# Substitutions in a minibinder against a TIM barrel protein

The target is a xylose isomerase-like TIM barrel domain-containing protein.

Target sequence: MTTTTPDLVATCWTSAGNVGPLDTSEASPIPVLERVRAVGATGWMGMGLVYDDLLVVQDTIGFAELRRHAHAAGLRHLEVELATGWWRTEDQSWRDKWNLLLEAATELGAAFIKIGTEFGEPVTDLTMFVDPLRSLADEAAAAGTRVALEPLPFGLIASMPQGAELIRAVDHPAAGLLVDYWHVFRAGTSLGELADCLDPSIVFGIELCDARAEVVGTLFEDTRDRRTLVGQGDQDVAGFIRTMRDIGYTGPWGVEILSSEHRQRPLWDALRAAYSTALQAFE

Starting binder sequence: MSKKRKLLKEALDLLDEISPKEFAEKFAEINDGPVAKRLLKMSKTFKNPEELKYAIKFAIVYGVGHGGDEEALKQQVKAGRKVYAKK

Modelled complex:
């Protein structure tokens, strides 16, 4: 009686079809209600949508109608992404995108808005982020949602320990981390180091995938196109899952298959493959 | 495709056709706002041209606001068309 099926979330790229980060349009070419139906029918408990998807939804069926269809398909978790630029005091150009993400999160009942920084050399002094992130968390909390920061090894906040340090300095219940194992793996953060820096109160989401040991191209190119299905790379995915459970994480598990090959698969085949391979890592 | 998406496509295509350093410098010639300053700083920081290209793409896709920065992007694309259409 201990076999509990894990709750898996198809992050936005996993259900998006032939579209990837930094394409001219990041909107899925697949009609959103077709995506919702397929995600629900293939066993996922939730899904993600990117900003450009939300623009299409806003201009068509609207967020309330999308939420109704998502709930009818059995989806209990929605998330949206990506906000950046939020730490800039003099440059408010990021605000329009943030406002749409916040509106969408409110209407969809999103569990969080994924936020990031930008490509660059890692900063050594996190002070510049503290007050801006706390302000963002205030806005998210007022909207009934949260912000989940994703450290990237090629970004200004380059590791999970650094991200955890920032989140603790912010000390806000609506500010936490999105722990993508690909970024942990490529940052060279061991599972022991990960366990030492995290606790369940600051982990708002997780993203699973796999990757070969060797990086292909730049780190961005490698994460964008060369992730694999779980179990088909060199990551210790089962060990990562145990580590996150051991620190007390009880939330759902995102699966983010950023892969050129995955983009070429028909929607239902892509979703079944990502779901079944991820599920096997919990056995 | 929306007018904004068409503009983004043209800008990203131009960035694939010219050096990312040249892109950042030309953008800064027609715009003295915070995005232009950031692109120029990036061009001095990143040694690898491919890394700089993706940093600029990210800044354009996620960091360029509406209004003033969009107009500068239009001017950059227009200038690029004139230069590269004649080659």

All structures and outcomes here are computed predictions, untested by experiment.

## Trial 1: K to M at position 9, R to I at 38, G to W at 65

The binder bearing these substitutions is predicted to engage the target far less tightly than the parent sequence, here the starting design. In the parent, K9 rests against target T24, R38 forms a salt bridge with target E118, and G65 has no steady contact. The variant cannot be placed reliably, so the lost charge pair is only a possible cause.

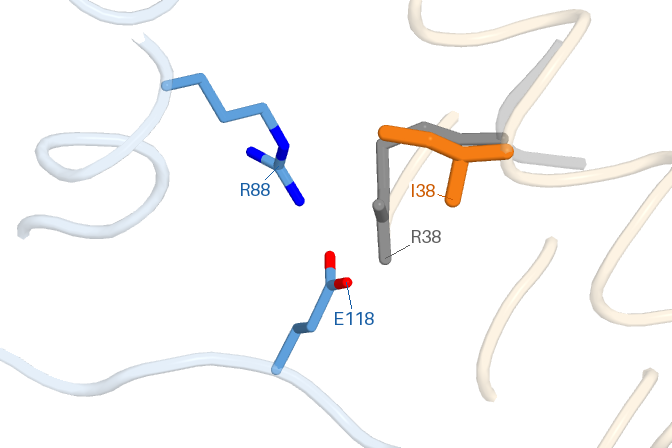
R to I at position 38, overlaid on the earlier pose, with the old side chain gray, the new one orange, and target R88 and E118 blue. The close-ups each come from a single predicted structure, whose polar contacts are dashed; the discussion ignores those that don't recur across predictions.

## Trial 2: F to I at position 46, E to R at 51, H to M at 66

Benchmarked against the parent sequence, this variant ranks far lower for predicted binding. The parent's loop residue F46 lies against target F119 and G120, while E51 meets target T218 and H66 meets target D96. No dependable bound structure emerges to show which change matters.

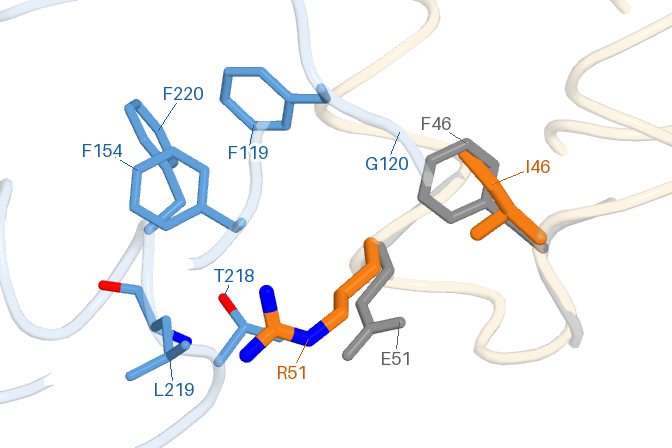
E to R at position 51 and F to I at 46, overlaid on the earlier pose near target F119, G120 and T218.

## Trial 3: K to F at position 9, R to I at 38, K to R at 57

After these substitutions, predicted affinity is far lower, and the binding position is uncertain. Binder K57 only grazes target L22, and arginine keeps its charge. Suspicion therefore falls again on binder K9 and R38, though neither is changed alone.

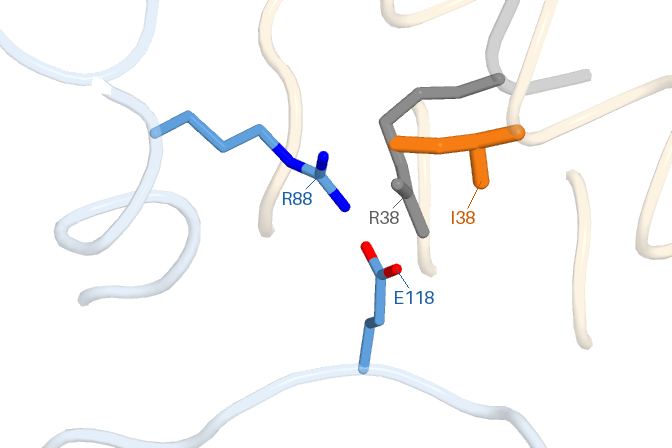
R to I at position 38, with target R88 and E118.

## Trial 4: A to G at position 55, F to H at 58, D to K at 69

This variant's computed affinity comes out far behind the parent's, with no reliable placement. On binder helix 4, A55 and F58 both touch target F119, and F58 also reaches target L22, T84 and E118. Binder D69 has no steady contact. Polar histidine may suit this largely hydrophobic patch poorly, and glycine may loosen the helix.

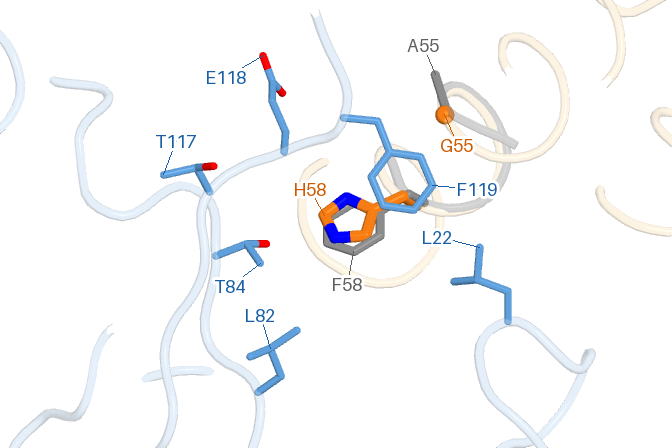
F to H at position 58 and A to G at 55, with target L22, T84, E118 and F119.

## Trial 5: R to Q at position 5, L to P at 12, R to Y at 38

This binder is expected to engage far less tightly than the parent, and its contacts cannot be assigned. The parent's R5 hydrogen-bonds to target S25, L12 touches target T24, and R38 pairs with target E118. Besides replacing these side chains, the variant puts proline in helix 1, which could break it.

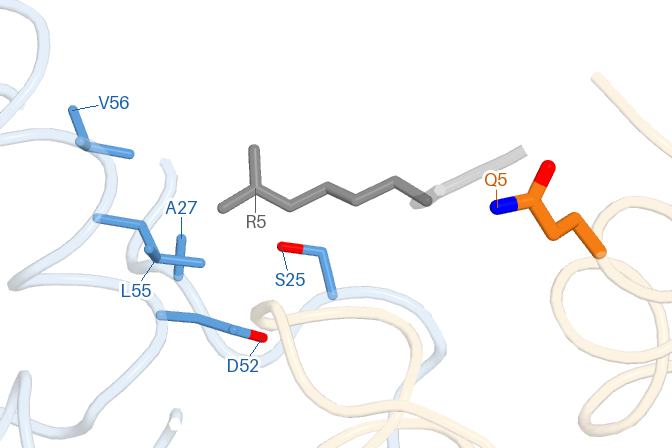
R to Q at position 5, overlaid on the earlier pose near target S25 and D52.

## Trial 6: Y to L at position 54, G to Y at 63

The variant ranks far below the parent for predicted binding and yields no trustworthy complex. Binder Y54 lies against target F119, F220 and E221, hydrogen-bonding to the last. Leucine offers neither ring nor hydroxyl. A bulky tyrosine might also crowd position 63, where glycine just brushes target S93.

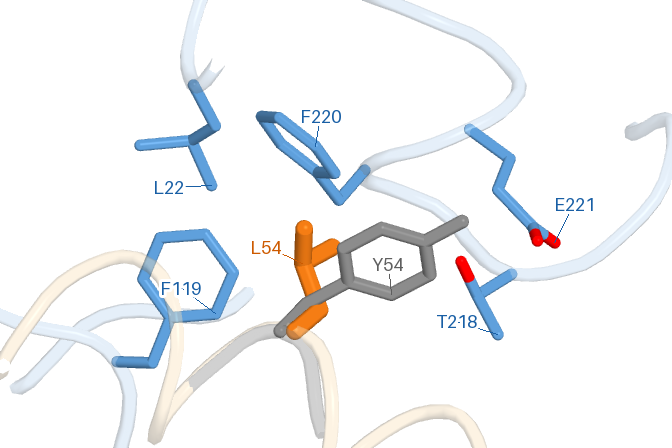
Y to L at position 54, overlaid on the earlier pose near target F119, F220 and E221.

## Trial 7: V to W at position 61, Y to D at 62

After these helix 4 substitutions, modelled affinity is about the same, so the starting design remains the parent. Binder W61 keeps valine's contact with target L22 and spreads across T24, S25 and E26. Binder D62 trades tyrosine's packing and its hydrogen bond to target E26 for a hydrogen bond to target T84. The new ring may compensate for the lost one.

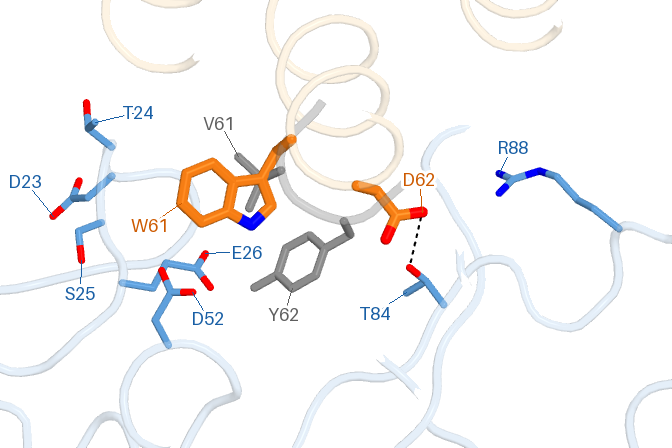
V to W at position 61 and Y to D at 62, with target T24, S25, E26 and T84.

## Trial 8: F to M at position 46, G to A at 67

Predicted affinity comes out ahead, and this variant becomes the parent sequence. Binder position 46 shifts from target F119 and G120 to E121, while position 67, also in a loop, has no steady contact before or after. Binder T45 and H66 lose packing, so the contacts do not readily explain the gain.

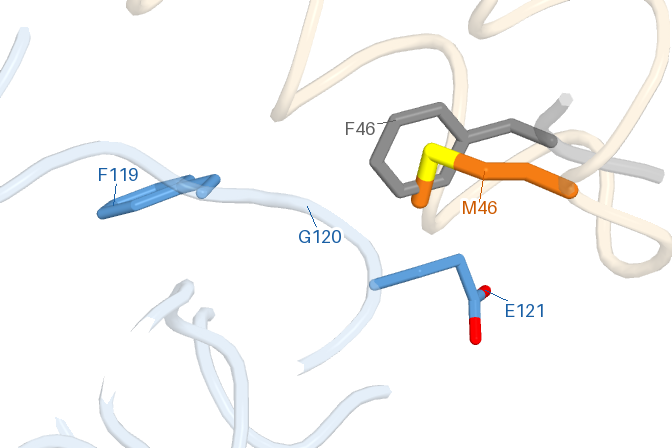
F to M at position 46, with target F119, G120 and E121.

## Trial 9: E to D at position 51, A to E at 59, H to Q at 66

The binder bearing these substitutions is predicted to engage far more tightly, and all three carry forward. Where binder H66 only skims target S93, Q66 settles against target Y51 and K97 and hydrogen-bonds to the lysine, a good partner for an amide.

Binder E59 adds a salt bridge to target R88 where alanine had no steady contact, though it also nears the target's negative E118. Meanwhile, the binder's shorter D51 largely withdraws from target T218, and R38 loses its bridge to target E118. The new polar contacts plausibly outweigh the losses, but no substitution can be credited alone.

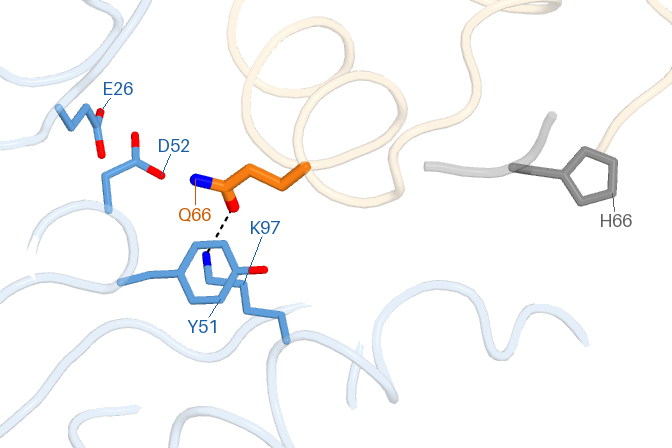
H to Q at position 66, with the old binder overlaid on the new pose near target Y51 and K97.

## Trial 10: K to R at position 6, Y to K at 62

Against the new parent, this variant ranks far lower for computed binding. Binder position 6 has no steady contact either way. K62 still touches target L22 and forms a salt bridge with target E26, but loses tyrosine's hydrogen bond to the L22 backbone. Since aspartate was tolerated here alongside W61, the trouble may be an uncompensated loss of the ring, or positive charge near target K97.

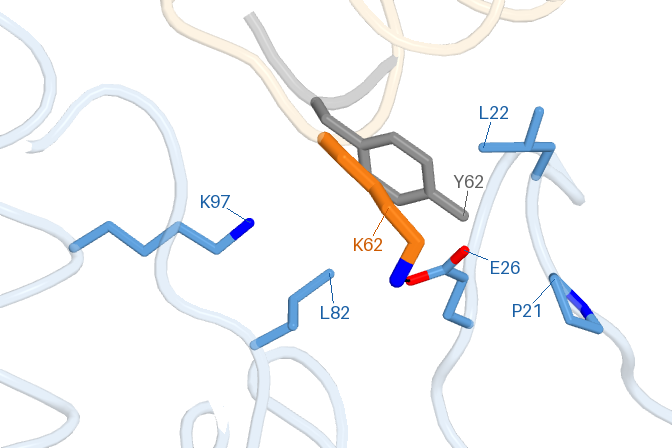
Y to K at position 62, with target L22, E26 and K97.

## Trial 11: P to R at position 34, F to D at 58

After these substitutions, expected affinity is far lower. On binder helix 3, R34 exchanges proline's contact with target D91 for a hydrogen bond to target S93. Binder D58 stays against target L22 and F119 but loses F220. Burying a carboxylate among these hydrophobic residues is probably costly.

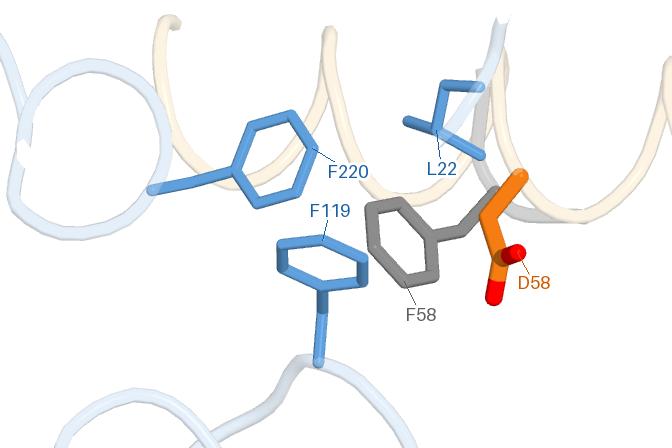
F to D at position 58, with target L22, F119 and F220.

## Trial 12: N to S at position 31, Q to L at 76

This variant's modelled affinity comes out ahead, making it the parent sequence. Neither position, in a binder loop and helix 5 respectively, steadily touches the target before or after. Elsewhere, binder R5 gains a salt bridge to target D52, K9 regains target T24 and F58 regains target T84, while other contacts fade, including A55 with target F119. The benefit may be indirect, through how the helices settle.

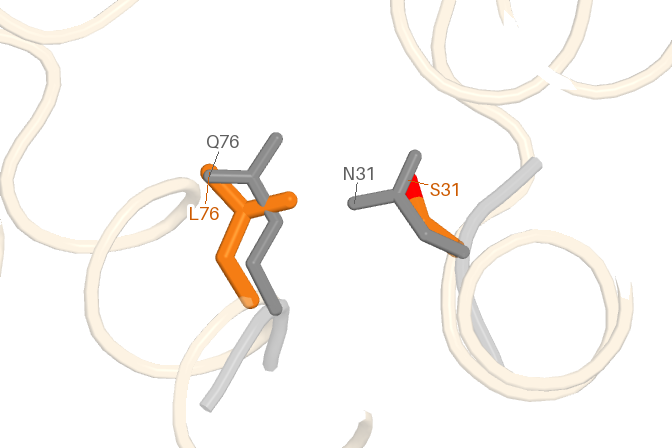
N to S at position 31 and Q to L at 76, with no target residue close enough to draw.

## Trial 13: M to L at position 1, F to I at 58, Q to S at 66

This binder is predicted to engage far less tightly than the parent. Its I58 keeps target L22 and F119 and reaches F220, but gives up T84 and E118. Its S66 makes a backbone hydrogen bond with target Y51 but loses glutamine's hold on target K97. Position 1 loses only a glancing contact. Shorter reach at 58, 66 or both is a likely cause.

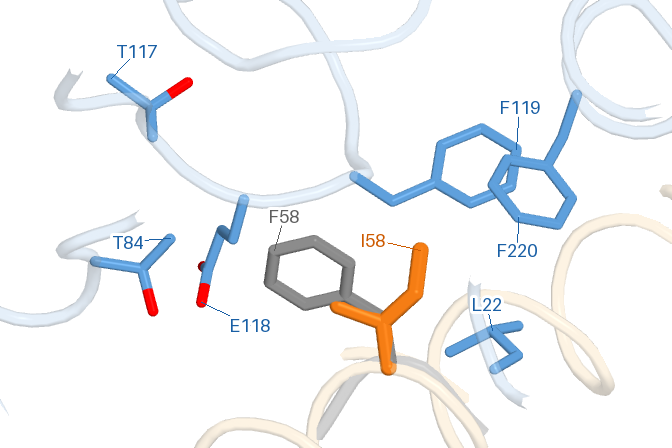
F to I at position 58, with target L22, T84, E118, F119 and F220.

## Trial 14: L to F at position 8, E to D at 50

Compared with the parent, the variant ranks lower for predicted binding. Binder F8 only grazes target T24, where leucine sat snugly, and nearby R5 loses its bridge to target D52. D50 draws the binder's negative charge away from target E221, but any relief seems too small to offset the losses on helix 1.

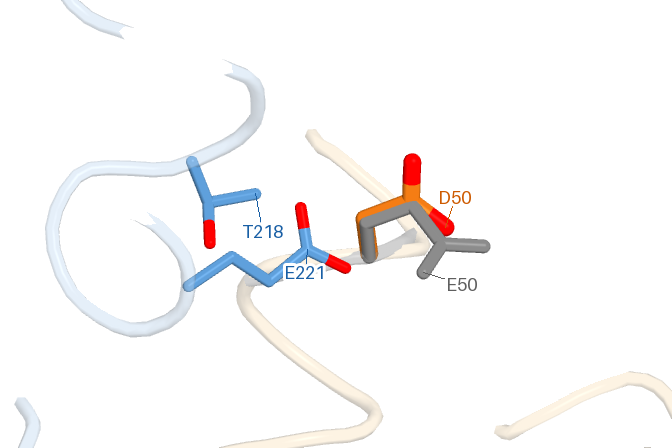
E to D at position 50, with target T218 and E221.

## Trial 15: P to K at position 34, R to D at 38

After these substitutions, computed affinity is lower. The parent holds target D91 through P34 packing and an R38 salt bridge, whereas K34 hardly reaches it. Binder D38 removes a like-charge pairing with target R88 but appears too short to profit from the opposite charge.

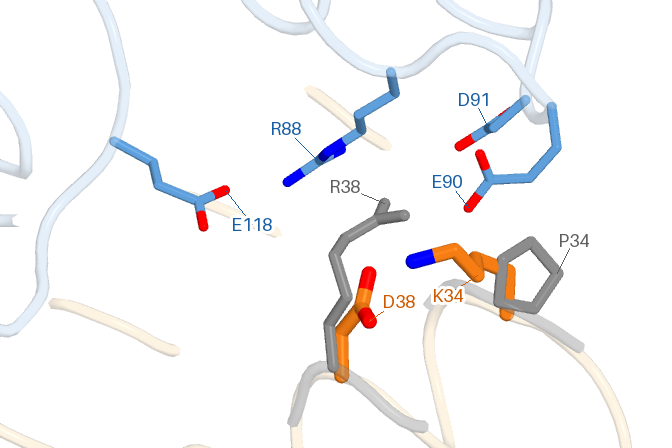
R to D at position 38 and P to K at 34, with target R88 and D91.

## Trial 16: Y to R at position 54, F to P at 58

Predicted affinity comes out far behind the parent's, with no credible bound arrangement. The binder loses both rings that lie against target F119, and proline may also distort helix 4.

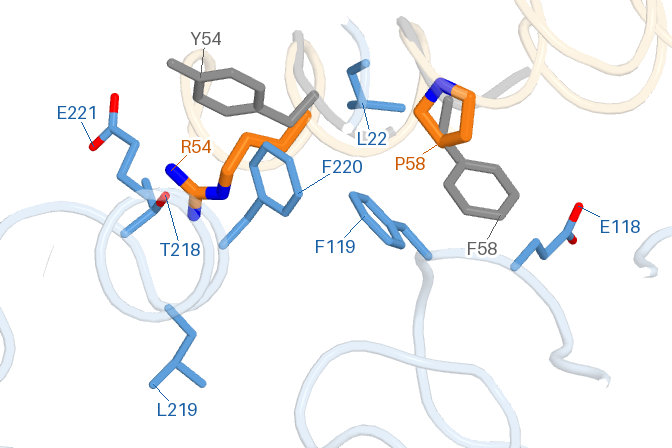
F to P at position 58 and Y to R at 54, overlaid on the earlier pose near target L22, F119, F220 and E221.

## Trial 17: R to K at position 5, E to M at 59

This binder is expected to engage about as tightly as the parent, which is retained. Its K5 preserves arginine's salt bridge to target D52 and hydrogen bond to the target T24 backbone. M59 loses the bridge to target R88 but also the repulsion from target E118, and these effects may cancel.

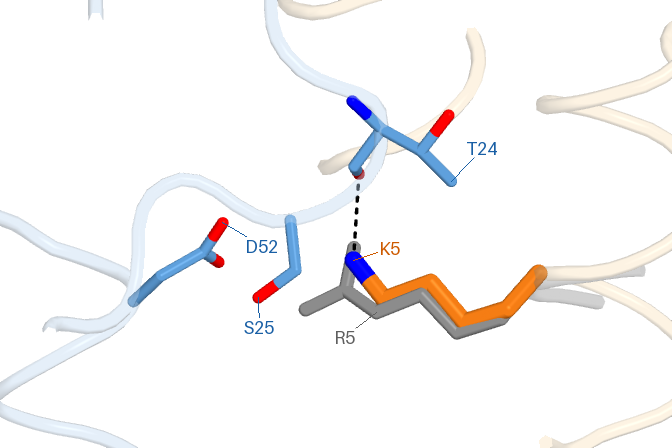
R to K at position 5, with target T24, S25 and D52.

## The final design and what the target wants

The best design comes from trial 12 and is predicted to bind far better than the start. It carries S31, M46, D51, E59, Q66, A67 and L76.

Final sequence: MSKKRKLLKEALDLLDEISPKEFAEKFAEISDGPVAKRLLKMSKTMKNPEDLKYAIKFEIVYGVGQAGDEEALKQLVKAGRKVYAKK

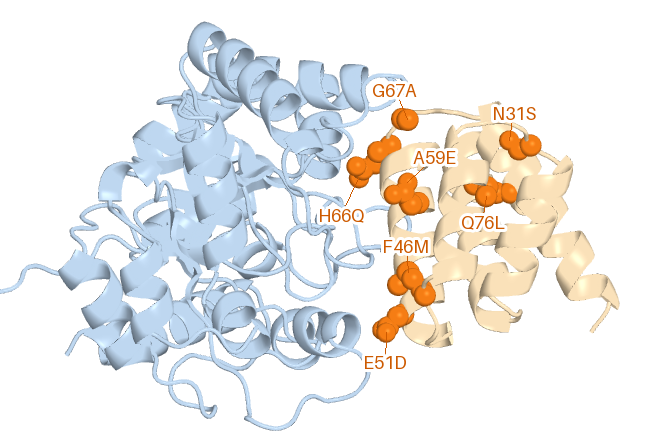
The final complex, with the target pale blue, the binder pale orange, and side chains that differ from the start as orange spheres.

Every trial combines substitutions, so preferences at single positions are inferences. The predictions favor an aromatic face on binder helix 4: Y54 against target F119, F220 and E221, and F58 against target L22 and F119. Binder V61 and Y62 cover target L22, with Y62 also bonding to target E26, although W61 with D62 did about as well in the starting design.

Around that core, they favor polar side chains with reach: glutamine at 66 for target Y51 and K97, arginine or lysine at 5 for target D52, and arginine at 38, supported by P34, for target D91. Leucine at 8 suits target T24, while the salt bridge at 59 appears dispensable.

The predictions disfavor new prolines in helices 1 and 4, smaller or polar residues at 58, loss of the ring at 54, and lysine at 62.